# Nanobody substitutions against an SMc04008-like protein

The target, an SMc04008-like domain-containing protein from Pseudomonadota: MAKLESNIELEAAAFRRLLAHLDERKDAQNIDLMNLAGFCRNCLSKWYKAAGEEQGIEIEYEDARELVYGMPYSEWKEKYQQKATAEQLARFNEKETDSQKAKEGNAE

The starting nanobody: EVQLVESGGGLVQPGRSLTLSCAASGFIDDVTIAGWYRQAPGKQRELVAAIFFDDTMYADSVKGRFTISRDNAKNSIYLQMNSLRPEDTALYYCAARGPGSPRLYWGQGTQVTVSS

Backbone model:
Amino acid sequence: MAKLESNIELEAAAFRRLLAHLDERKDAQNIDLMNLAGFCRNCLSKWYKAAGEEQGIEIEYEDARELVYGMPYSEWKEKYQQKATAEQLARFNEKETDSQKAKEGNAE
Amino acid sequence: EVQLVESGGGLVQPGRSLTLSCAASGFIDDVTIAGWYRQAPGKQRELVAAIFFDDTMYADSVKGRFTISRDNAKNSIYLQMNSLRPEDTALYYCAARGPGSPRLYWGQGTQVTVSS
């Protein structure tokens, strides 16, 4: 049985679907995504820009962000970005605390 | 792997200012979650300030007095501490986490002592 081969068109379509999904979930803040999965919309923007540069295509970061967010980032920040809540800080601190406890326990 | 080295701690009088610096051996940018933590004797380590791109967050006890910033060109994170109080006395740690990392990378800490 042959393995599924990589296909640029399929990968691009999957990426566009990811962006559309994130656009449906504007309530998911970048800090939440970073805490959950270790990447965010700004990461995707940087990855797109970096891929262009590897191919000799100069892309401004703000243009890459506009592609990813579907609007200028300044607009998205004004309309949809929220300040961190006590819950978000506690989750970040909670993950650090659990990781630190495991590290300290192993070192003993 | 990222190494973090803090500097700028010291002994100061109440009401004075200090700037802490954190130099990273790795890449720090707007997709890096970075922050300053502190631990006073007998207390748990607490988050003091965090920065993610141009978003900043502060513990209530330091809001309005402390400012976190990032200098991508120098690969560094700073904590400007104004109007210092005795209760700010602690060992201050820089910490950072980049995309995909399951854990924070920690510095060794720099002591800040605020005393008359």
């Amino acid at each position: 049985m042959a393995k599924l081969e990589s296909n640029i068109e399929l990968e691009a379509a999957a990426f566009r679907r990811l962006l559309a999904h994130l656009d449906e979930r504007k309530d998911a803040q970048n800090i939440d995504l970073m805490n959950l999965a270790g990447f965010c919309r700004n990461c995707l923007s940087k990855w797109y820009k970096a891929a262009g540069e590897e191919q000799g295509i100069e892309i401004e970061y703000e243009d890459a962000r506009e592609l990813v967010y579907g609007m200028p980032y300044s607009e998205w920040k004004e309309k949809y970005q929220q300040k961190a809540t006590a819950e978000q800080l506690a989750r970040f601190n909670e993950k650090e605390t659990d990781s630190q406890k495991a590290k300290e326990g192993n070192a003993e | 792997e990222v190494q973090l080295v803090e500097s700028g701690g010291g002994l100061v009088q109440p009401g004075r200012s200090l700037t802490l610096s954190c130099a990273a051996s790795g890449f720090i940018d707007d997709v890096t979650i970075a922050g300053w933590y502190r631990q006073a004797p007998g207390k748990q380590r607490e988050l003091v300030a965090a920065i993610f791109f141009d978003d900043t967050m502060y513990a209530d006890s330091v809001k309005g007095r402390f400012t976190i910033s990032r200098d991508n060109a120098k690969n560094s994170i700073y904590l400007q501490m104004n109007s210092l109080r005795p209760e700010d006395t602690a060992l201050y740690y820089c910490a950072a986490r980049g995309p995909g990392s399951p854990r924070l990378y920690w510095g060794q800490g720099t002591q800040v002592t605020v005393s008359s």

The largely helical site combines nonpolar target residues (M34, L89, F92) with lysines (K46, K77). Both chains are numbered sequentially, without an antibody scheme. All structures and binding effects are model predictions, and experiments might show otherwise. Each variant is compared with its parent, the best design so far.

## M57I and R97Q

Problem: How do M57I in CDR2 and R97Q in CDR3 fare together?

Solution: The pair is predicted to bind worse. In the parent, M57 rests against target A84 and L89, while R97 hydrogen-bonds to target N35 and touches F92. The variant cannot be placed reliably, and neither substitution can be blamed alone.

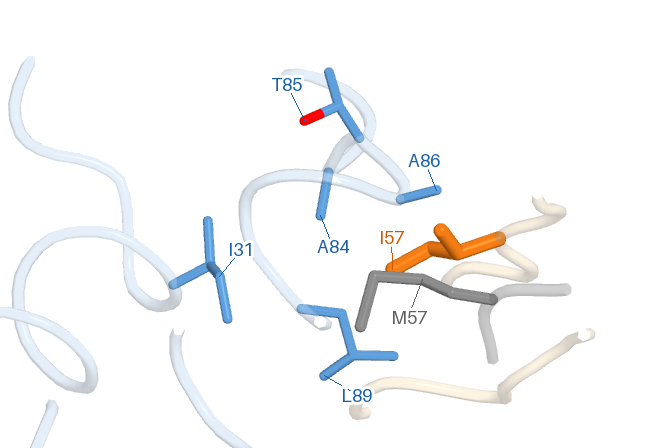
M57I near target A84 and L89, with the old side chain gray, the new orange and target residues blue. Throughout, dashed lines are the polar contacts of just the one model drawn; a bond that most other predictions lack is treated as absent in the text.

## R97S

Problem: What does R97S do alone?

Solution: It is predicted to be damaging. The pose is uncertain, but serine is probably too short to reach target N35 and F92.

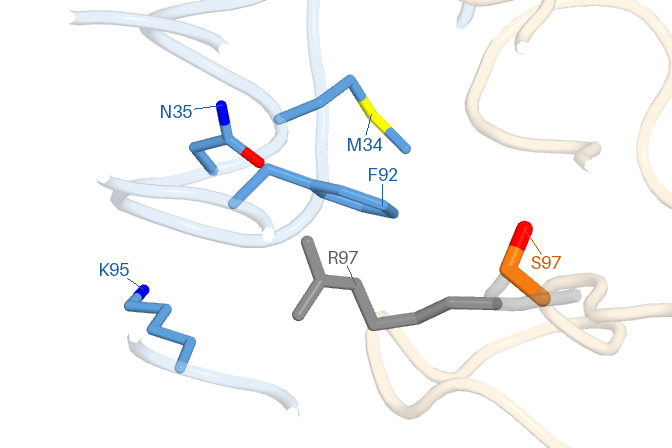
R97S overlaid on the parent's pose, beside target N35 and F92.

## F52Y and F53P

Problem: How does CDR2 respond to F52Y with F53P?

Solution: The variant underperforms in silico. The parent's F52 meets target N30, M34 and C40; its F53 meets target Y61, R65 and Y73. A buried hydroxyl or a proline-constrained loop might interfere, though no dependable pose emerges.

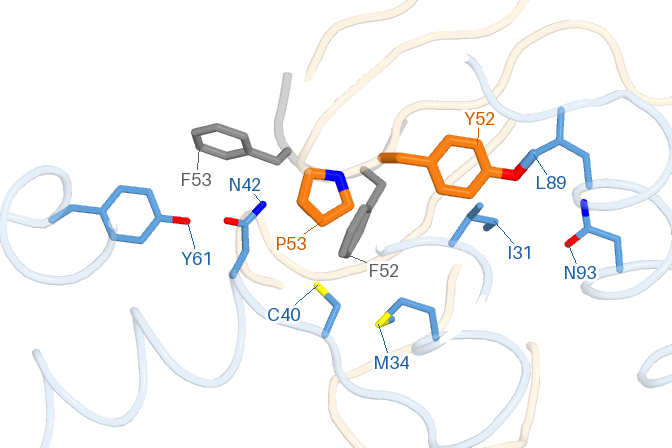
F52Y and F53P with target M34, C40 and Y61.

## I33L, F52I and F53N

Problem: What if I33L in CDR1 accompanies F52I and F53N?

Solution: Predicted binding worsens. I33 originally lies against target M34 and F92. The new contacts are unresolved, but reshaping it while removing both CDR2 rings may loosen the fit.

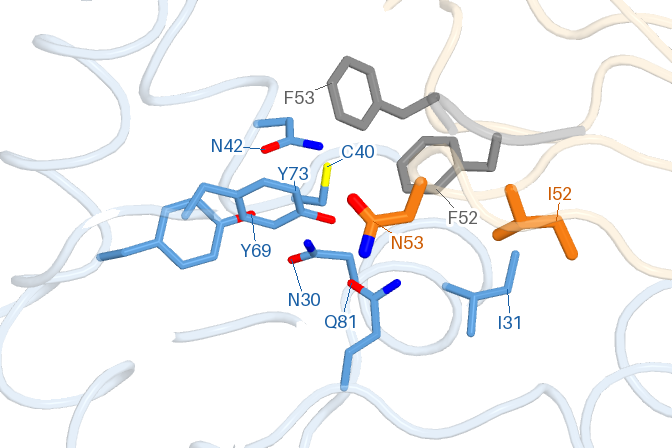
F52I and F53N overlaid on the parent's pose, near target N30, C40 and Y73.

## F52Q and R103I

Problem: What follows from F52Q plus R103I in CDR3?

Solution: The combination is predicted to be damaging. R103 only grazes target S99, so losing the ring beside target M34 seems the likelier cause, although the substitutions are not separated and the pose is unreliable.

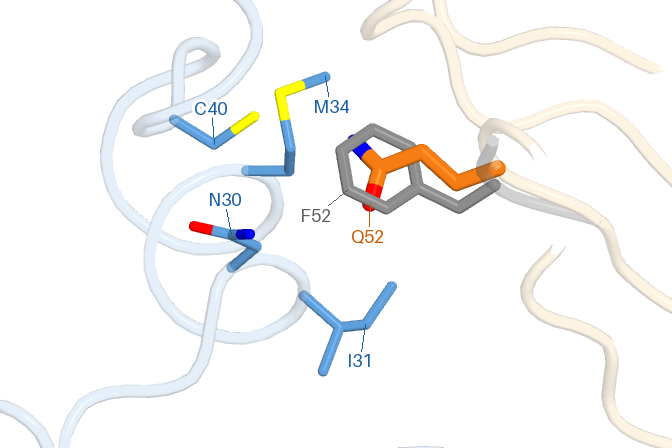
F52Q overlaid on the parent's pose, among target N30, M34 and C40.

## I33V

Problem: What happens when I33V removes one carbon?

Solution: It is predicted to be tolerated, ranking about level with the parent, which stays. Valine keeps target F92 but loses M34, and binder D30 stops packing against target Y61.

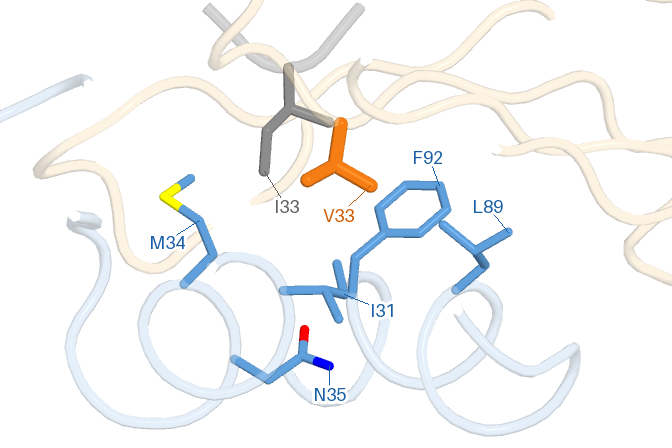
I33V with target M34 and F92.

## D30T

Problem: How does D30T in CDR1 compare?

Solution: It underperforms in silico. D30 forms a salt bridge with target K46 and a hydrogen bond with target Y61. Losing the charge may explain the result, though threonine's placement is unclear.

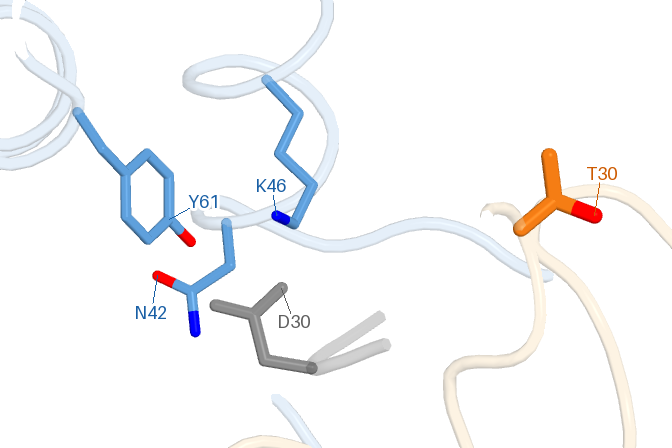
D30T overlaid on the parent's pose, near target K46 and Y61.

## I33W

Problem: What is the effect of I33W?

Solution: The variant is predicted to bind worse. Tryptophan may be too bulky for isoleucine's place against target M34 and F92, but no trustworthy pose confirms this.

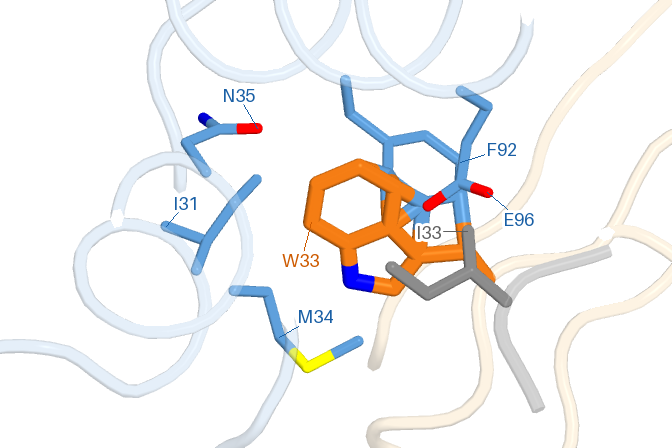
I33W beside target M34 and F92.

## V31D, M57F and G98L

Problem: What comes of V31D, M57F and G98L, one in each CDR?

Solution: The trio is predicted to be advantageous and becomes the parent. V31 merely touches target N42, C43 and K46, whereas D31 hydrogen-bonds to that asparagine and pairs with the lysine. F57 keeps target L89 and trades A84 for A86. Binder position 98 still only brushes target M34 and G38.

Elsewhere, binder D55 gains a salt bridge to target K83, while binder D30 releases target K46 and Y61. D31 seems to take over its neighbour's charge pairing, though no substitution earns sole credit.

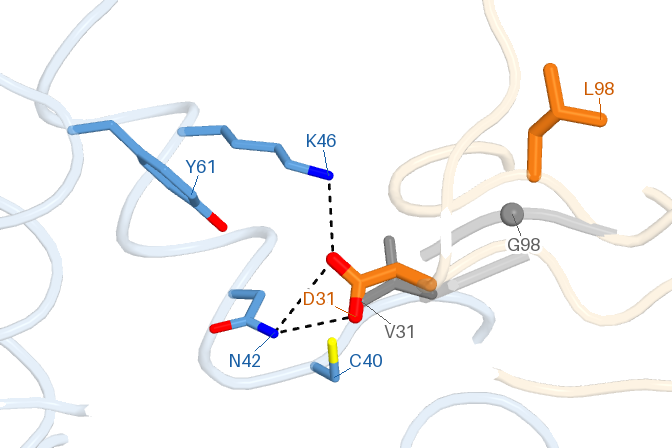
V31D and G98L, with the old binder overlaid on the new pose and target N42 and K46 drawn.

## G100N and R103S

Problem: How does CDR3 take G100N with R103S?

Solution: Computed binding is worse. Position 100 keeps its backbone hydrogen bond to target G38, and position 103 loses only a glancing contact with target Q100. Binder D31 loses its hydrogen bond to target N42, but packing is gained elsewhere, so the contacts give no clear explanation.

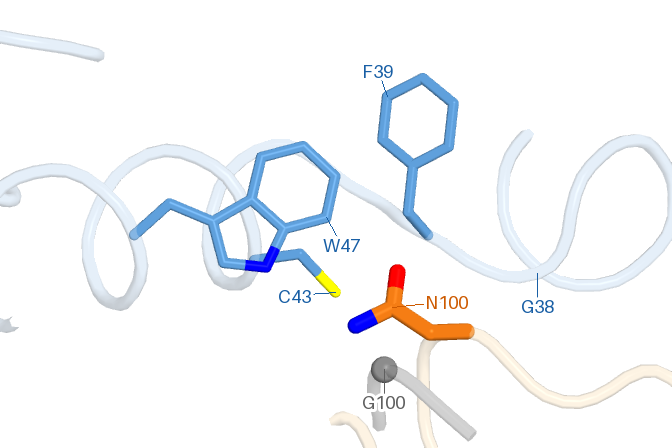
G100N near target G38 and F39.

## D29S and A95F

Problem: Where do D29S in CDR1 and A95F in CDR3 leave the design?

Solution: It underperforms the parent in silico. Serine reduces a salt bridge with target K46 to a hydrogen bond. Position 95 switches from target F92 to N93, and framework Y37 loses its hydrogen bond to that asparagine, suggesting crowding by the ring.

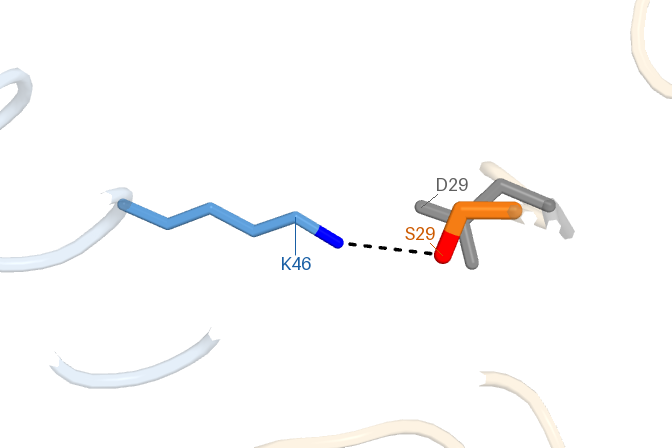
D29S beside target K46.

## F53Q

Problem: What does F53Q do by itself?

Solution: It is predicted to bind better and is carried forward. In this parent, F53 only skims target N42, Y73 and Q81. Glutamine hydrogen-bonds to target Q81, binder F52 gains packing against target M34, and binder D54 pairs with target K77. An amide apparently suits this polar patch better than an underused ring.

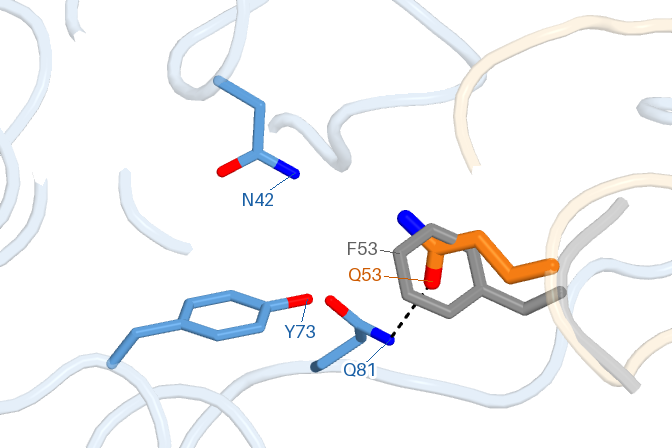
F53Q among target N42, Y73 and Q81.

## G35V and R97Q

Problem: What results from pairing G35V in CDR1 with R97Q?

Solution: This variant outperforms in silico and becomes the parent. Valine presses against target F92, which glycine hardly reaches, plausibly filling a gap. Position 97 leaves target M34 to hydrogen-bond with target K95. R97Q also appears in an earlier losing pair, so its own contribution is unclear.

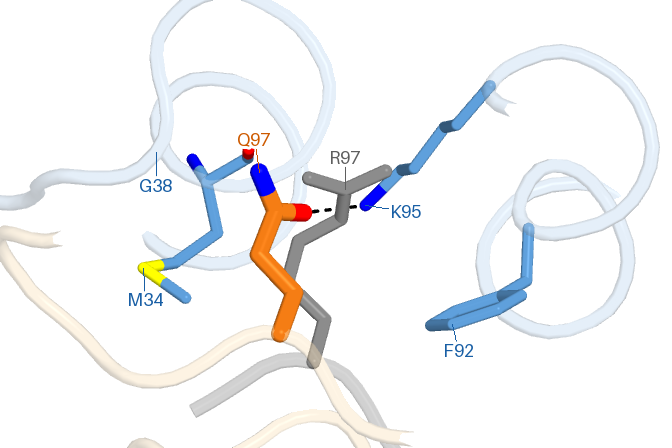
R97Q with target M34, F92 and K95.

## F57S, Q97L and L98G

Problem: How do F57S, Q97L and L98G perform?

Solution: Together they are predicted to be damaging. S57 retains target A86 and L89 but loses A90. L97 exchanges the hydrogen bond to target K95 for packing against target M34 and F92. Position 98 remains marginal, so the other two seem likelier causes.

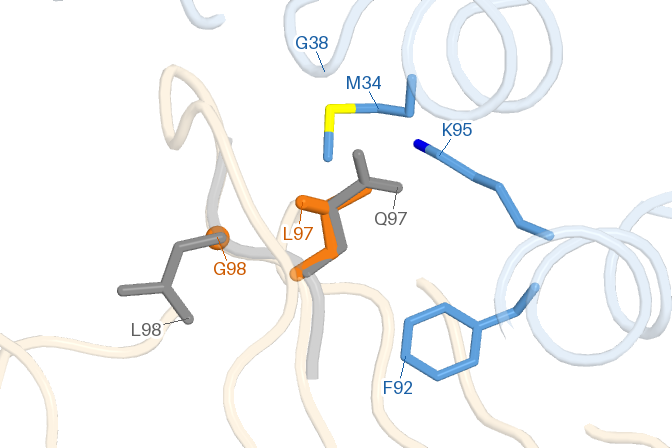
Q97L and L98G near target M34, G38, F92 and K95.

## D31N, D55E and F57Y

Problem: What do D31N, D55E and F57Y do together?

Solution: The variant is predicted to bind far worse. N31 loses the salt bridge to target K46, instead hydrogen-bonding to target N30 and Y73. E55 stays acidic but loses its bonds to target K83 and the A84 backbone. Y57 loses target A90. The pose shifts, and binder V35 and Y37 leave target F92, suggesting that even conservative substitutions can jointly unseat an interface.

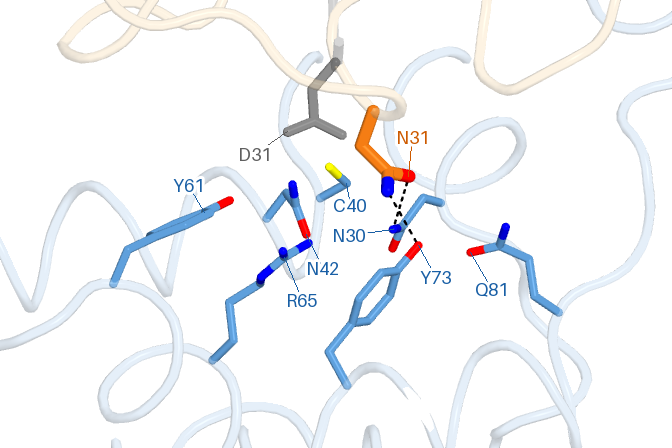
D31N with target N30, N42 and Y73.

## V35G, D55S and F57S

Problem: How does a variant with V35G, D55S and F57S rank?

Solution: It underperforms in silico. G35 scarcely reaches target F92, S55 keeps the bond to target A84's backbone but loses K83, and S57 loses target A90. Reduced packing and lost charge pairing may both contribute.

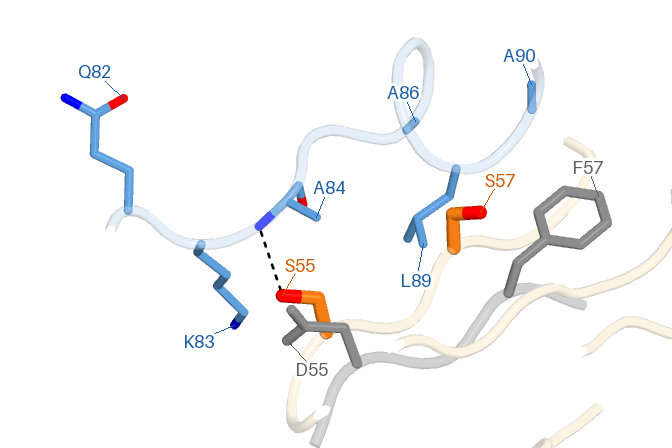
D55S and F57S near target K83, A84, L89 and A90.

## What this target wants

The best design carries V31D, G35V, F53Q, M57F, R97Q and G98L, and is predicted to bind far better than the start: EVQLVESGGGLVQPGRSLTLSCAASGFIDDDTIAVWYRQAPGKQRELVAAIFQDDTFYADSVKGRFTISRDNAKNSIYLQMNSLRPEDTALYYCAAQLPGSPRLYWGQGTQVTVSS

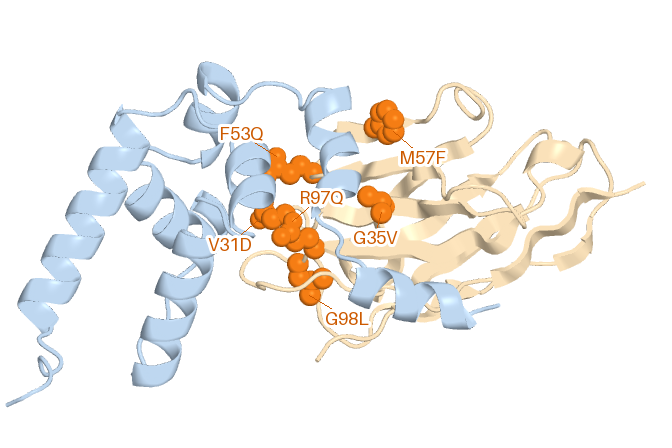
The final complex, with the target pale blue, the binder pale orange and substituted side chains as orange spheres.

The predictions favor a nonpolar core. Binder I33, V35, Y37, A95, L104 and W106 surround target F92, binder F52 covers target I31 and M34, and binder F57 lies along target A86, L89 and A90.

Around it, they favor binder aspartates facing target lysines: D29 and D31 at K46, D54 at K77, and D55 at K83. Binder Q53 and Q97 supply amide hydrogen bonds to target Q81 and K95, while binder G100 bonds to the backbone of target G38.

They disfavor tryptophan at binder position 33 and serine at 97. Combined substitutions also argue, less directly, against bulk at 95, replacing F52, shrinking V35 or F57, and neutralizing or lengthening the paired aspartates.